Designing a minibinder against a magnesium transporter

One lysine on the target, a magnesium transporter or a domain of one, sums up this binding site: its charged tip meets polar groups on the starting binder, while the side chain also nestles against hydrophobic ones. The binder is a helical protein of 94 residues. All structures and outcomes here come from a structure prediction model, and none has been tested by experiment.

Target sequence: MSTTILSITVRRLIAERDVAGLRSQLLQHGPVMFARALSLGSPRVVADALSLLPISERINVLRHLPHPLRDAMKPLCTGGSQRLRLQPWSPAVLALRSA

Starting binder: SPELEDLEFIKEAAEKAPGDSDDFSWLLIFAVNAARLAVRVIRSPRRRRRLRRLIEEIIEVIKRKREESEPSEKQLEEIEDALEALEEALEELQ

Co-folded model of the target and the binder:
């Protein structure tokens, strides 16, 4: 599967908040290819995607993201009020992680 | 409990990461977010006692890394902000 096709698939899954689908893609393709596909998206999209993953998977993907992208994402992931993004504690994320 | 598993993973990863690394900086963010979530969702007295101990252990790891490494002023600010947030989470557990 090409990186472009995987990126389209992953972006659809993020938009649908399909946590199981995202984890399945990560498992199937590995963290390197998953990170490469994510890197075609904006820092906001990538931060949203990572927030849907368990910590161990999140760290694995993060380590394979380009440093400029990681730097751009950091303020989006810090705190909860000013940098709106899905937090682990948001009602939607809590419901998905509890299922 | 997935919240406790996340915090345990963060503690173990923080023990291994250099305190002046970008990985450690990210682990600070993850620790604060996971602790805040855990305080909100864990209700069992036994699990809350475990949570308190785990947050305390993470605080000690962060303090040790601050002493062992040569963090920049920016990194020190991130460390102090994380420590403050984790102490606040401990207060909320009581």

At the start, the binder's first helix lies against target Ile55, Ser56 and Ile59. Its second helix sets Trp26 and Phe30 against the surface around target Leu62, and offers aspartates to target Arg63, Arg70 and that lysine, Lys74. Each round makes substitutions in the incumbent, the best binder so far.

1. What does F9R+W26M do to the first and second helices? Predicted binding is greatly reduced, and the starting design stays. Binder Phe9 had covered target Ile55, Ser56 and Ile59, while Trp26 sat among target Leu62, Arg70, Met73, Lys74 and Cys77. The variant cannot be placed reliably. Losing broad aromatic surfaces is a plausible cause, but the two substitutions cannot be judged separately.

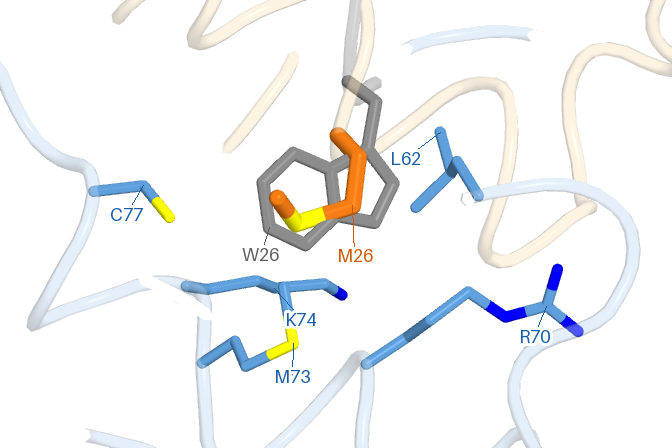
W26M is shown with target Leu62, Arg70, Met73, Lys74 and Cys77, with the old side chain gray, the new one orange and target residues blue. Each close-up shows one of several predicted models, with close polar atoms joined by dashes; some don't hold up in repeat predictions, and the text doesn't count them.

2. How does E84Q, in the fourth helix, fare? Predicted binding is essentially unchanged, so the incumbent stands. Neither glutamate nor its neutral counterpart holds a contact with the target. Elsewhere, binder Asp23 loses its salt bridge to target Arg70 and binder Leu37 leaves target Trp89, at no evident cost.

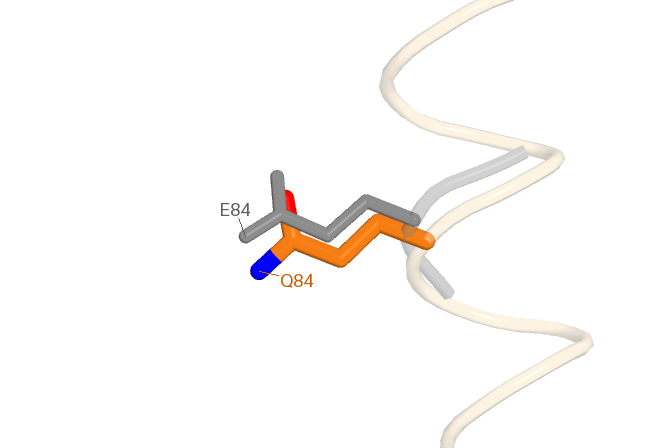
E84Q is shown, with no target residue near enough to draw.

3. What follows from L27P in the second helix? It reduces predicted binding and is dropped. Binder Leu27 only grazed target Ile59, and proline makes no lasting contact. The binder shifts, bringing its Ile29 onto target Thr78 but breaking the salt bridges from Asp22 to target Arg70 and Lys74, and from Asp23 to target Arg63. Proline lacks a backbone amide hydrogen and probably distorts this helix.

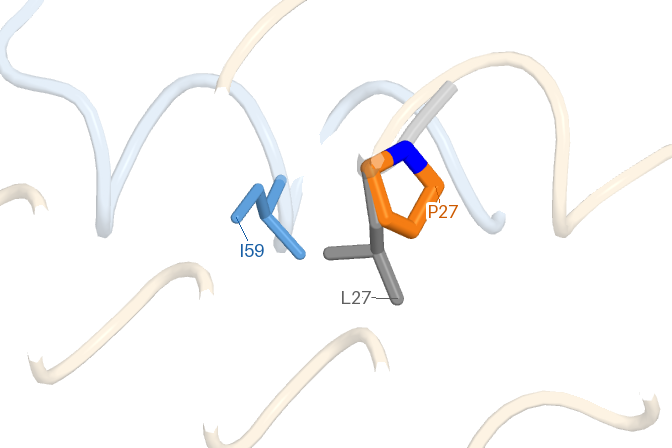
L27P appears beside target Ile59.

4. What happens with D6H in the first helix? Predicted binding is reduced, and aspartate stays. Histidine still rests against target Ile55, but the salt bridge between binder Asp6 and target Arg97 is gone. A mostly neutral histidine offers the arginine less attraction, which may explain the decline.

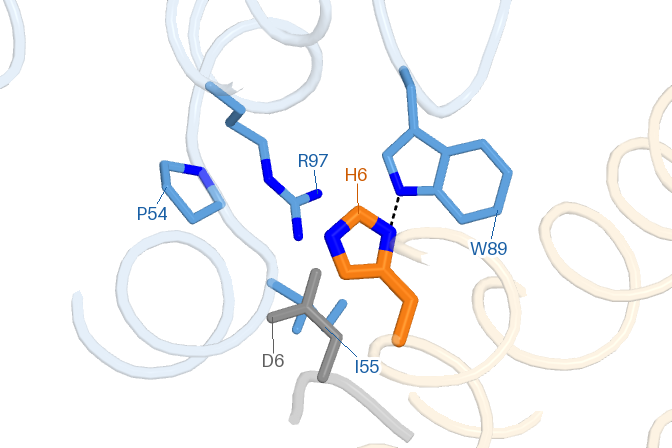
D6H is drawn with target Pro54, Ile55, Trp89 and Arg97.

5. How does the first helix take F9N? Predicted binding hardly changes, and the substitution is not kept. The small, polar asparagine only brushes target Ile55 and Ser56, giving up the ring's packing on them and on Ile59. New contacts from binder Pro2 to target Arg97 and from binder Leu27 to target Ile59 may compensate.

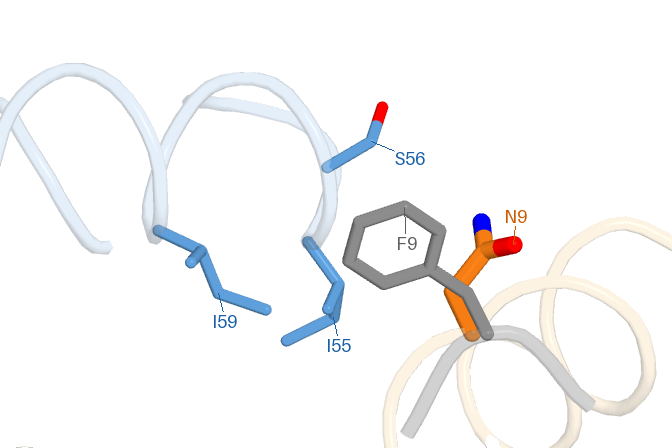
F9N is shown near target Ile55, Ser56 and Ile59.

6. What comes of N33I+R36Y in the second helix? The pair sharply reduces predicted binding and is discarded. Binder Asn33 had hydrogen-bonded to the backbone of target Cys77 and leaned on Trp89, while binder Arg36 skimmed target Gly79. No dependable arrangement emerges afterward. An isoleucine side chain cannot make that hydrogen bond, though the tyrosine could also be responsible.

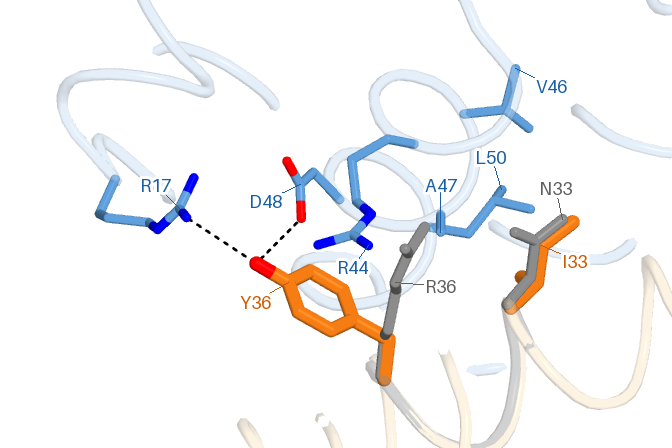
N33I+R36Y is shown with the old binder overlaid on the new pose, near target Arg17, Arg44, Val46, Ala47, Asp48 and Leu50.

7. Where does L37V, in the second helix, leave the design? Predicted binding is about the same, and the incumbent remains. Binder Leu37 lay against target Trp89 and Leu94, which the shorter valine scarcely reaches. That hydrophobic contact seems to contribute little.

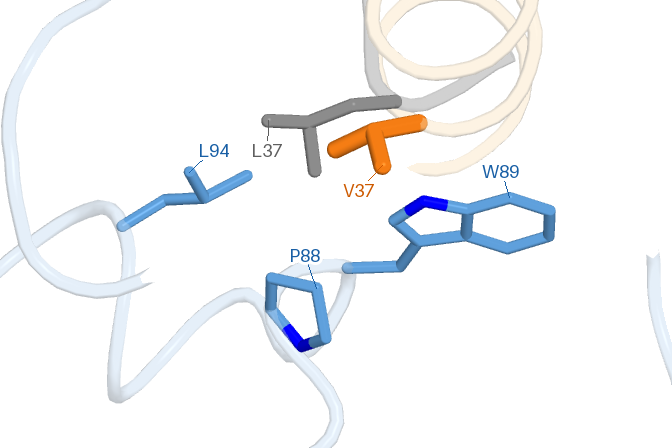
L37V appears with target Pro88, Trp89 and Leu94.

8. What does L27D do in the second helix? Predicted binding is improved, and this becomes the incumbent. Where leucine just brushed target Ile59, aspartate forms a salt bridge with target Arg63. As the binder shifts, its Asp23 adds packing and a backbone hydrogen bond with that arginine, and its Ile29 meets target Thr78. The likely gain is that an underused hydrophobic position now complements a nearby positive charge.

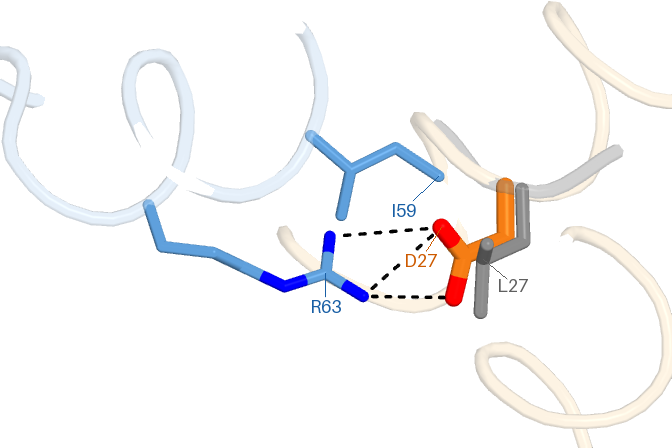
L27D is drawn with target Ile59 and Arg63.

9. How does L37K+D81E, in the second and fourth helices, turn out? It improves predicted binding, and both substitutions are carried forward. Neither position holds a steady target contact before or after, binder Leu37 having already lost its earlier ones. The pose moves and binder Ala13 settles against target Ile59. That may help, but the contacts offer no direct explanation, and neither substitution can be credited alone.

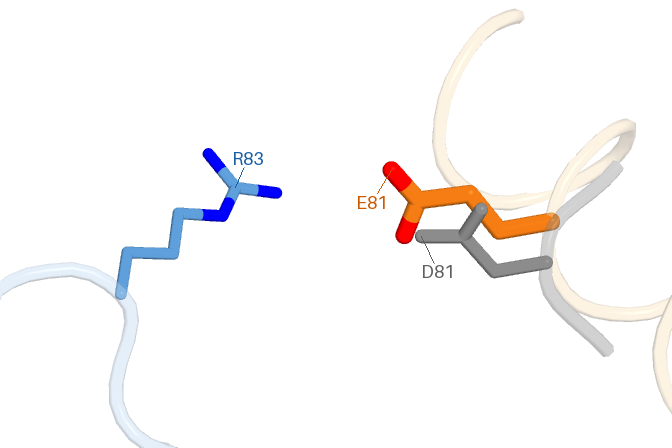
D81E is shown with target Arg83.

10. What is the effect of D6T+F9L in the first helix? Predicted binding is greatly reduced, so the pair is rejected. In the incumbent, binder Asp6 touches target Ile55, and Phe9 spans target Ile55, Ser56 and Ile59. The variant has no trustworthy placement. Replacing Asp6 also hurt in round 4, but its salt bridge is already absent here, and leucine's share is unknown.

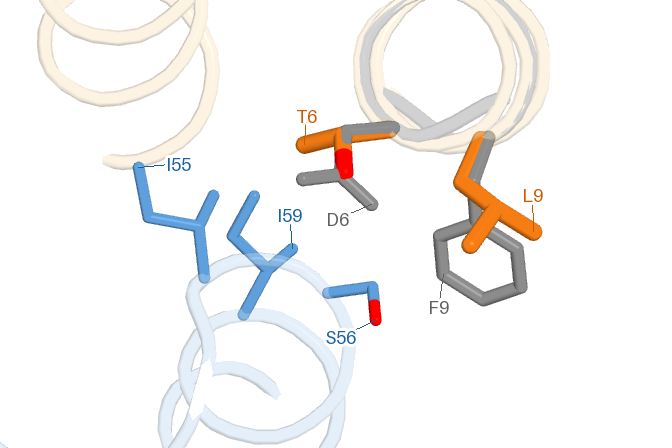
D6T+F9L is shown with the old binder overlaid on the new pose, beside target Ile55, Ser56 and Ile59.

11. What about V41R, further along the second helix? It leaves predicted binding effectively unchanged and is not adopted. Neither valine nor arginine engages the target. Binder Ala13 loses touch with target Ile59, which suggests that this small contact is dispensable.

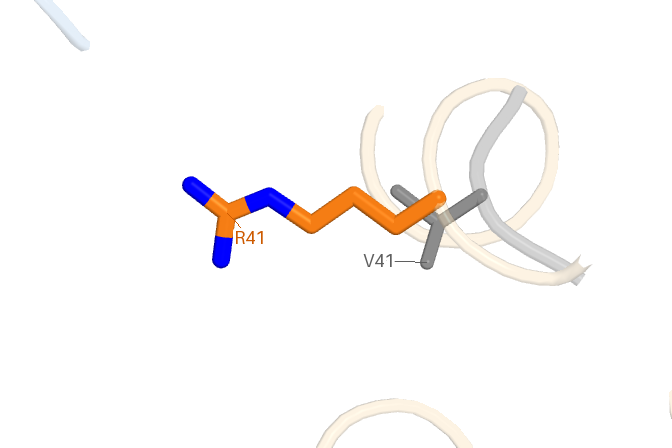
V41R appears with no target residue in drawing range.

12. How does the design respond to D23R in the second helix? Predicted binding is steeply reduced, and the incumbent holds. Binder Asp23 had salt bridges to target Arg63 and Arg70, plus packing and a backbone hydrogen bond with Arg63. Arginine instead puts a positive charge beside Arg63, probably repelling it. The binder shifts and its Ile29 gains target Cys77, but its Asp27 parts from target Arg63 and its Ala13 from target Ile59.

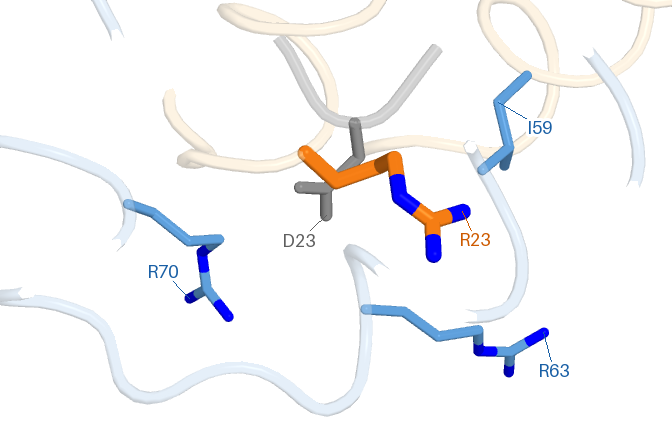
D23R is drawn with target Ile59, Arg63 and Arg70.

13. What does D23T do at the same position? It too greatly reduces predicted binding and is set aside. Threonine keeps none of the aspartate's contacts. The pose moves, again giving binder Ile29 a contact with target Cys77 and separating binder Asp27 from target Arg63. Since a neutral residue is also so costly, the negative charge itself appears to matter.

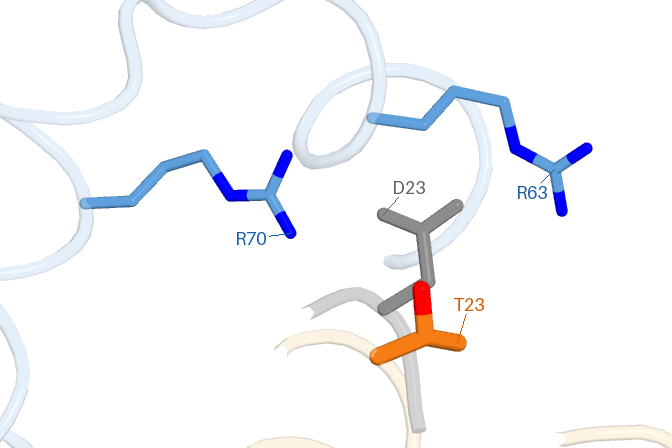
D23T is shown near target Arg63 and Arg70.

14. What results from F9Y+W26V in the first and second helices? Predicted binding is much reduced, and neither substitution is kept. With no reliable pose, the contacts of binder Phe9 around target Ile55 and of binder Trp26 around target Met73 can no longer be traced. Valine is far too small to fill a tryptophan's space. Given round 1 and the tolerance of F9N, losing Trp26 is the likelier cause, although it is never tested alone.

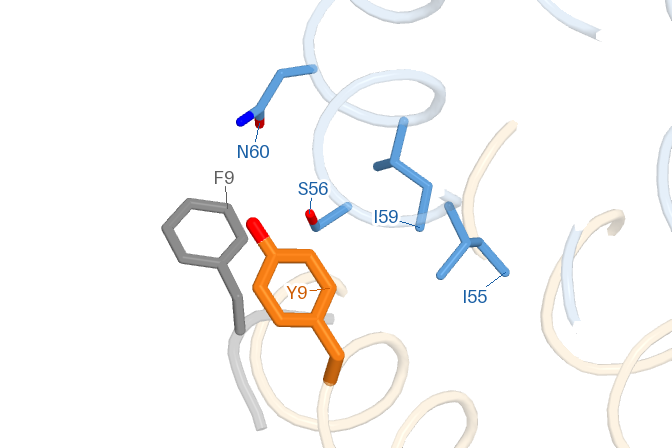
F9Y appears with target Ile55, Ser56, Ile59 and Asn60.

15. How does I29P+N33I in the second helix fare? A large reduction in predicted binding rules it out. Binder Ile29 had rested on target Lys74, and Asn33 had bonded to the backbone of target Cys77. The variant's position is uncertain. Proline may disrupt the helix, and isoleucine removes a hydrogen-bonding side chain, so either could be at fault.

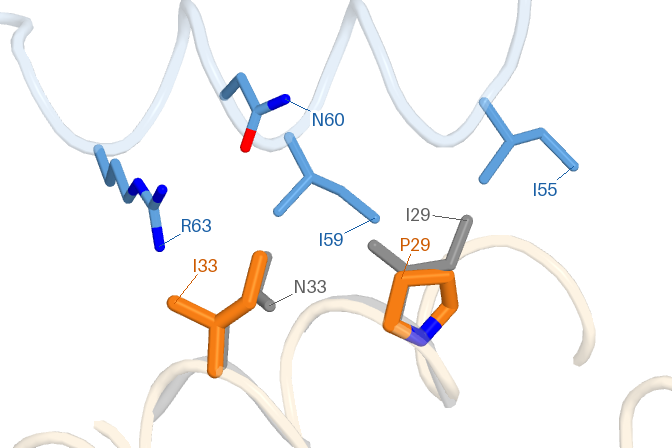
I29P+N33I is shown with the old binder overlaid on the new pose, near target Ile55, Ile59, Asn60 and Arg63.

16. What happens with E78Q in the fourth helix? Predicted binding is practically unchanged, and glutamate stays. Binder Glu78 forms a salt bridge with target Lys74, whereas glutamine makes no steady contact. The bridge may be redundant because the binder's second helix also engages that lysine.

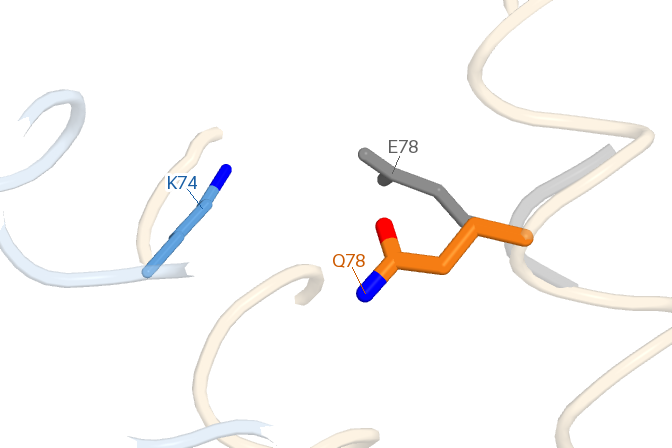
E78Q is drawn beside target Lys74.

17. What comes of F9I in the first helix? Predicted binding is improved, giving a new incumbent. Isoleucine keeps phenylalanine's contacts with target Ile55 and Ser56, gives up Ile59, and accompanies a shift in pose. A compact hydrophobic side chain may let the binder seat better while preserving packing that asparagine could not, though the contacts alone do not explain the gain.

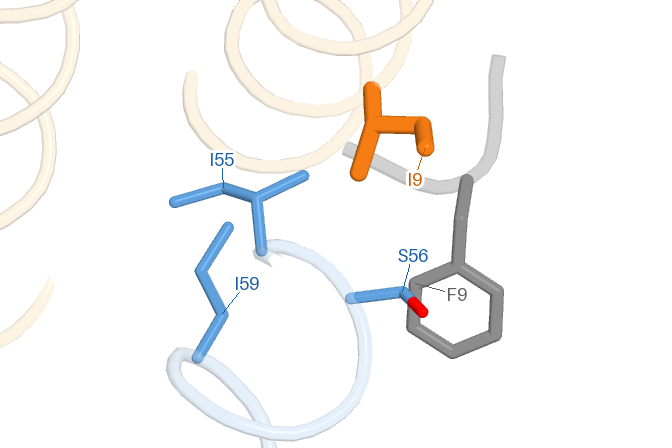
F9I is shown with target Ile55, Ser56 and Ile59.

18. Where does R40K, in the second helix, lead? To no real change in predicted binding, so the incumbent is retained. Binder Arg40 only skims target Leu94, and lysine keeps the charge without any lasting contact. The position appears peripheral.

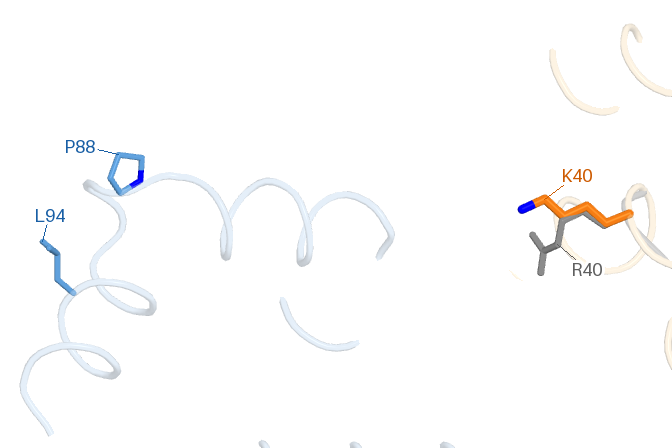
R40K appears near target Pro88 and Leu94.

19. What does I10L do in the first helix? Predicted binding is nearly unchanged, and isoleucine stays. Leucine keeps the contact with target Ile55 and also reaches Ile59, but the pose shifts and binder Ala13 loses that same residue. One hydrophobic contact may simply replace another.

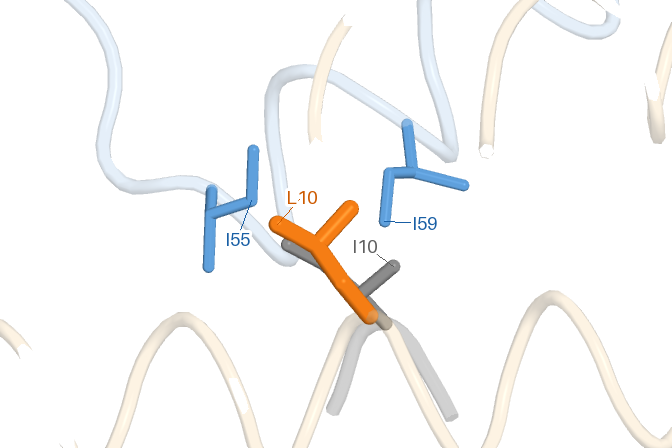
I10L is drawn with target Ile55 and Ile59.

The best design overall comes from round 17 and carries F9I+L27D+L37K+D81E. Its predicted binding is greatly improved over the start, and its interface is modelled with confidence.

Final binder: SPELEDLEIIKEAAEKAPGDSDDFSWDLIFAVNAARKAVRVIRSPRRRRRLRRLIEEIIEVIKRKREESEPSEKQLEEIEEALEALEEALEELQ

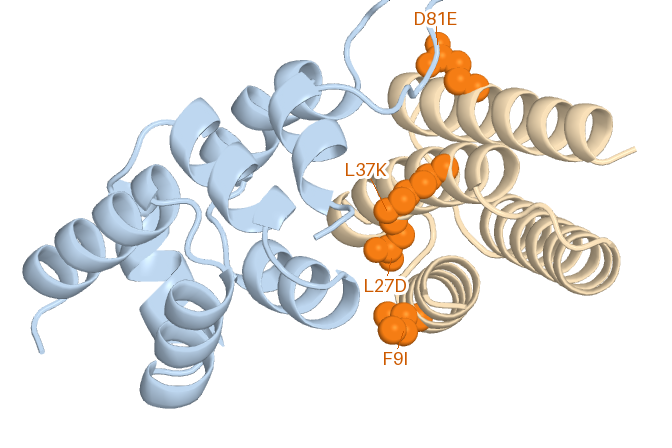
The final complex is shown with the target pale blue, the binder pale orange and the side chains that differ from the start as orange spheres.

What does this target want from a binder? The predictions favor acidic side chains facing its basic residues. Binder Asp23 pairs with target Arg63 and Arg70, and binder Asp27 also engages Arg63, both supported by single substitutions. Binder Asp22 bridges to target Arg70 and Lys74, and binder Ser25 hydrogen-bonds to that lysine, though neither is varied.

Beside these charges, the predictions favor hydrophobic packing. Binder Trp26 lies among target Leu62, Met73 and Cys77, binder Ile29 rests on target Lys74, and the untested binder Phe30 covers target Ile55, Arg58, Ile59 and Leu62. Against target Ile55, isoleucine does best of the residues tried at binder position 9, isoleucine or leucine serves at 10, and aspartate is worth keeping at 6.

The predictions argue against a positive or neutral residue at binder position 23 and against proline in the second helix. They also discourage replacing binder Trp26 or Asn33, although that evidence comes only from paired substitutions and Asn33 is not among the final contacts. Binder positions 37, 40, 41, 78 and 84 tolerate the changes tried, with little to gain from any of the single substitutions there.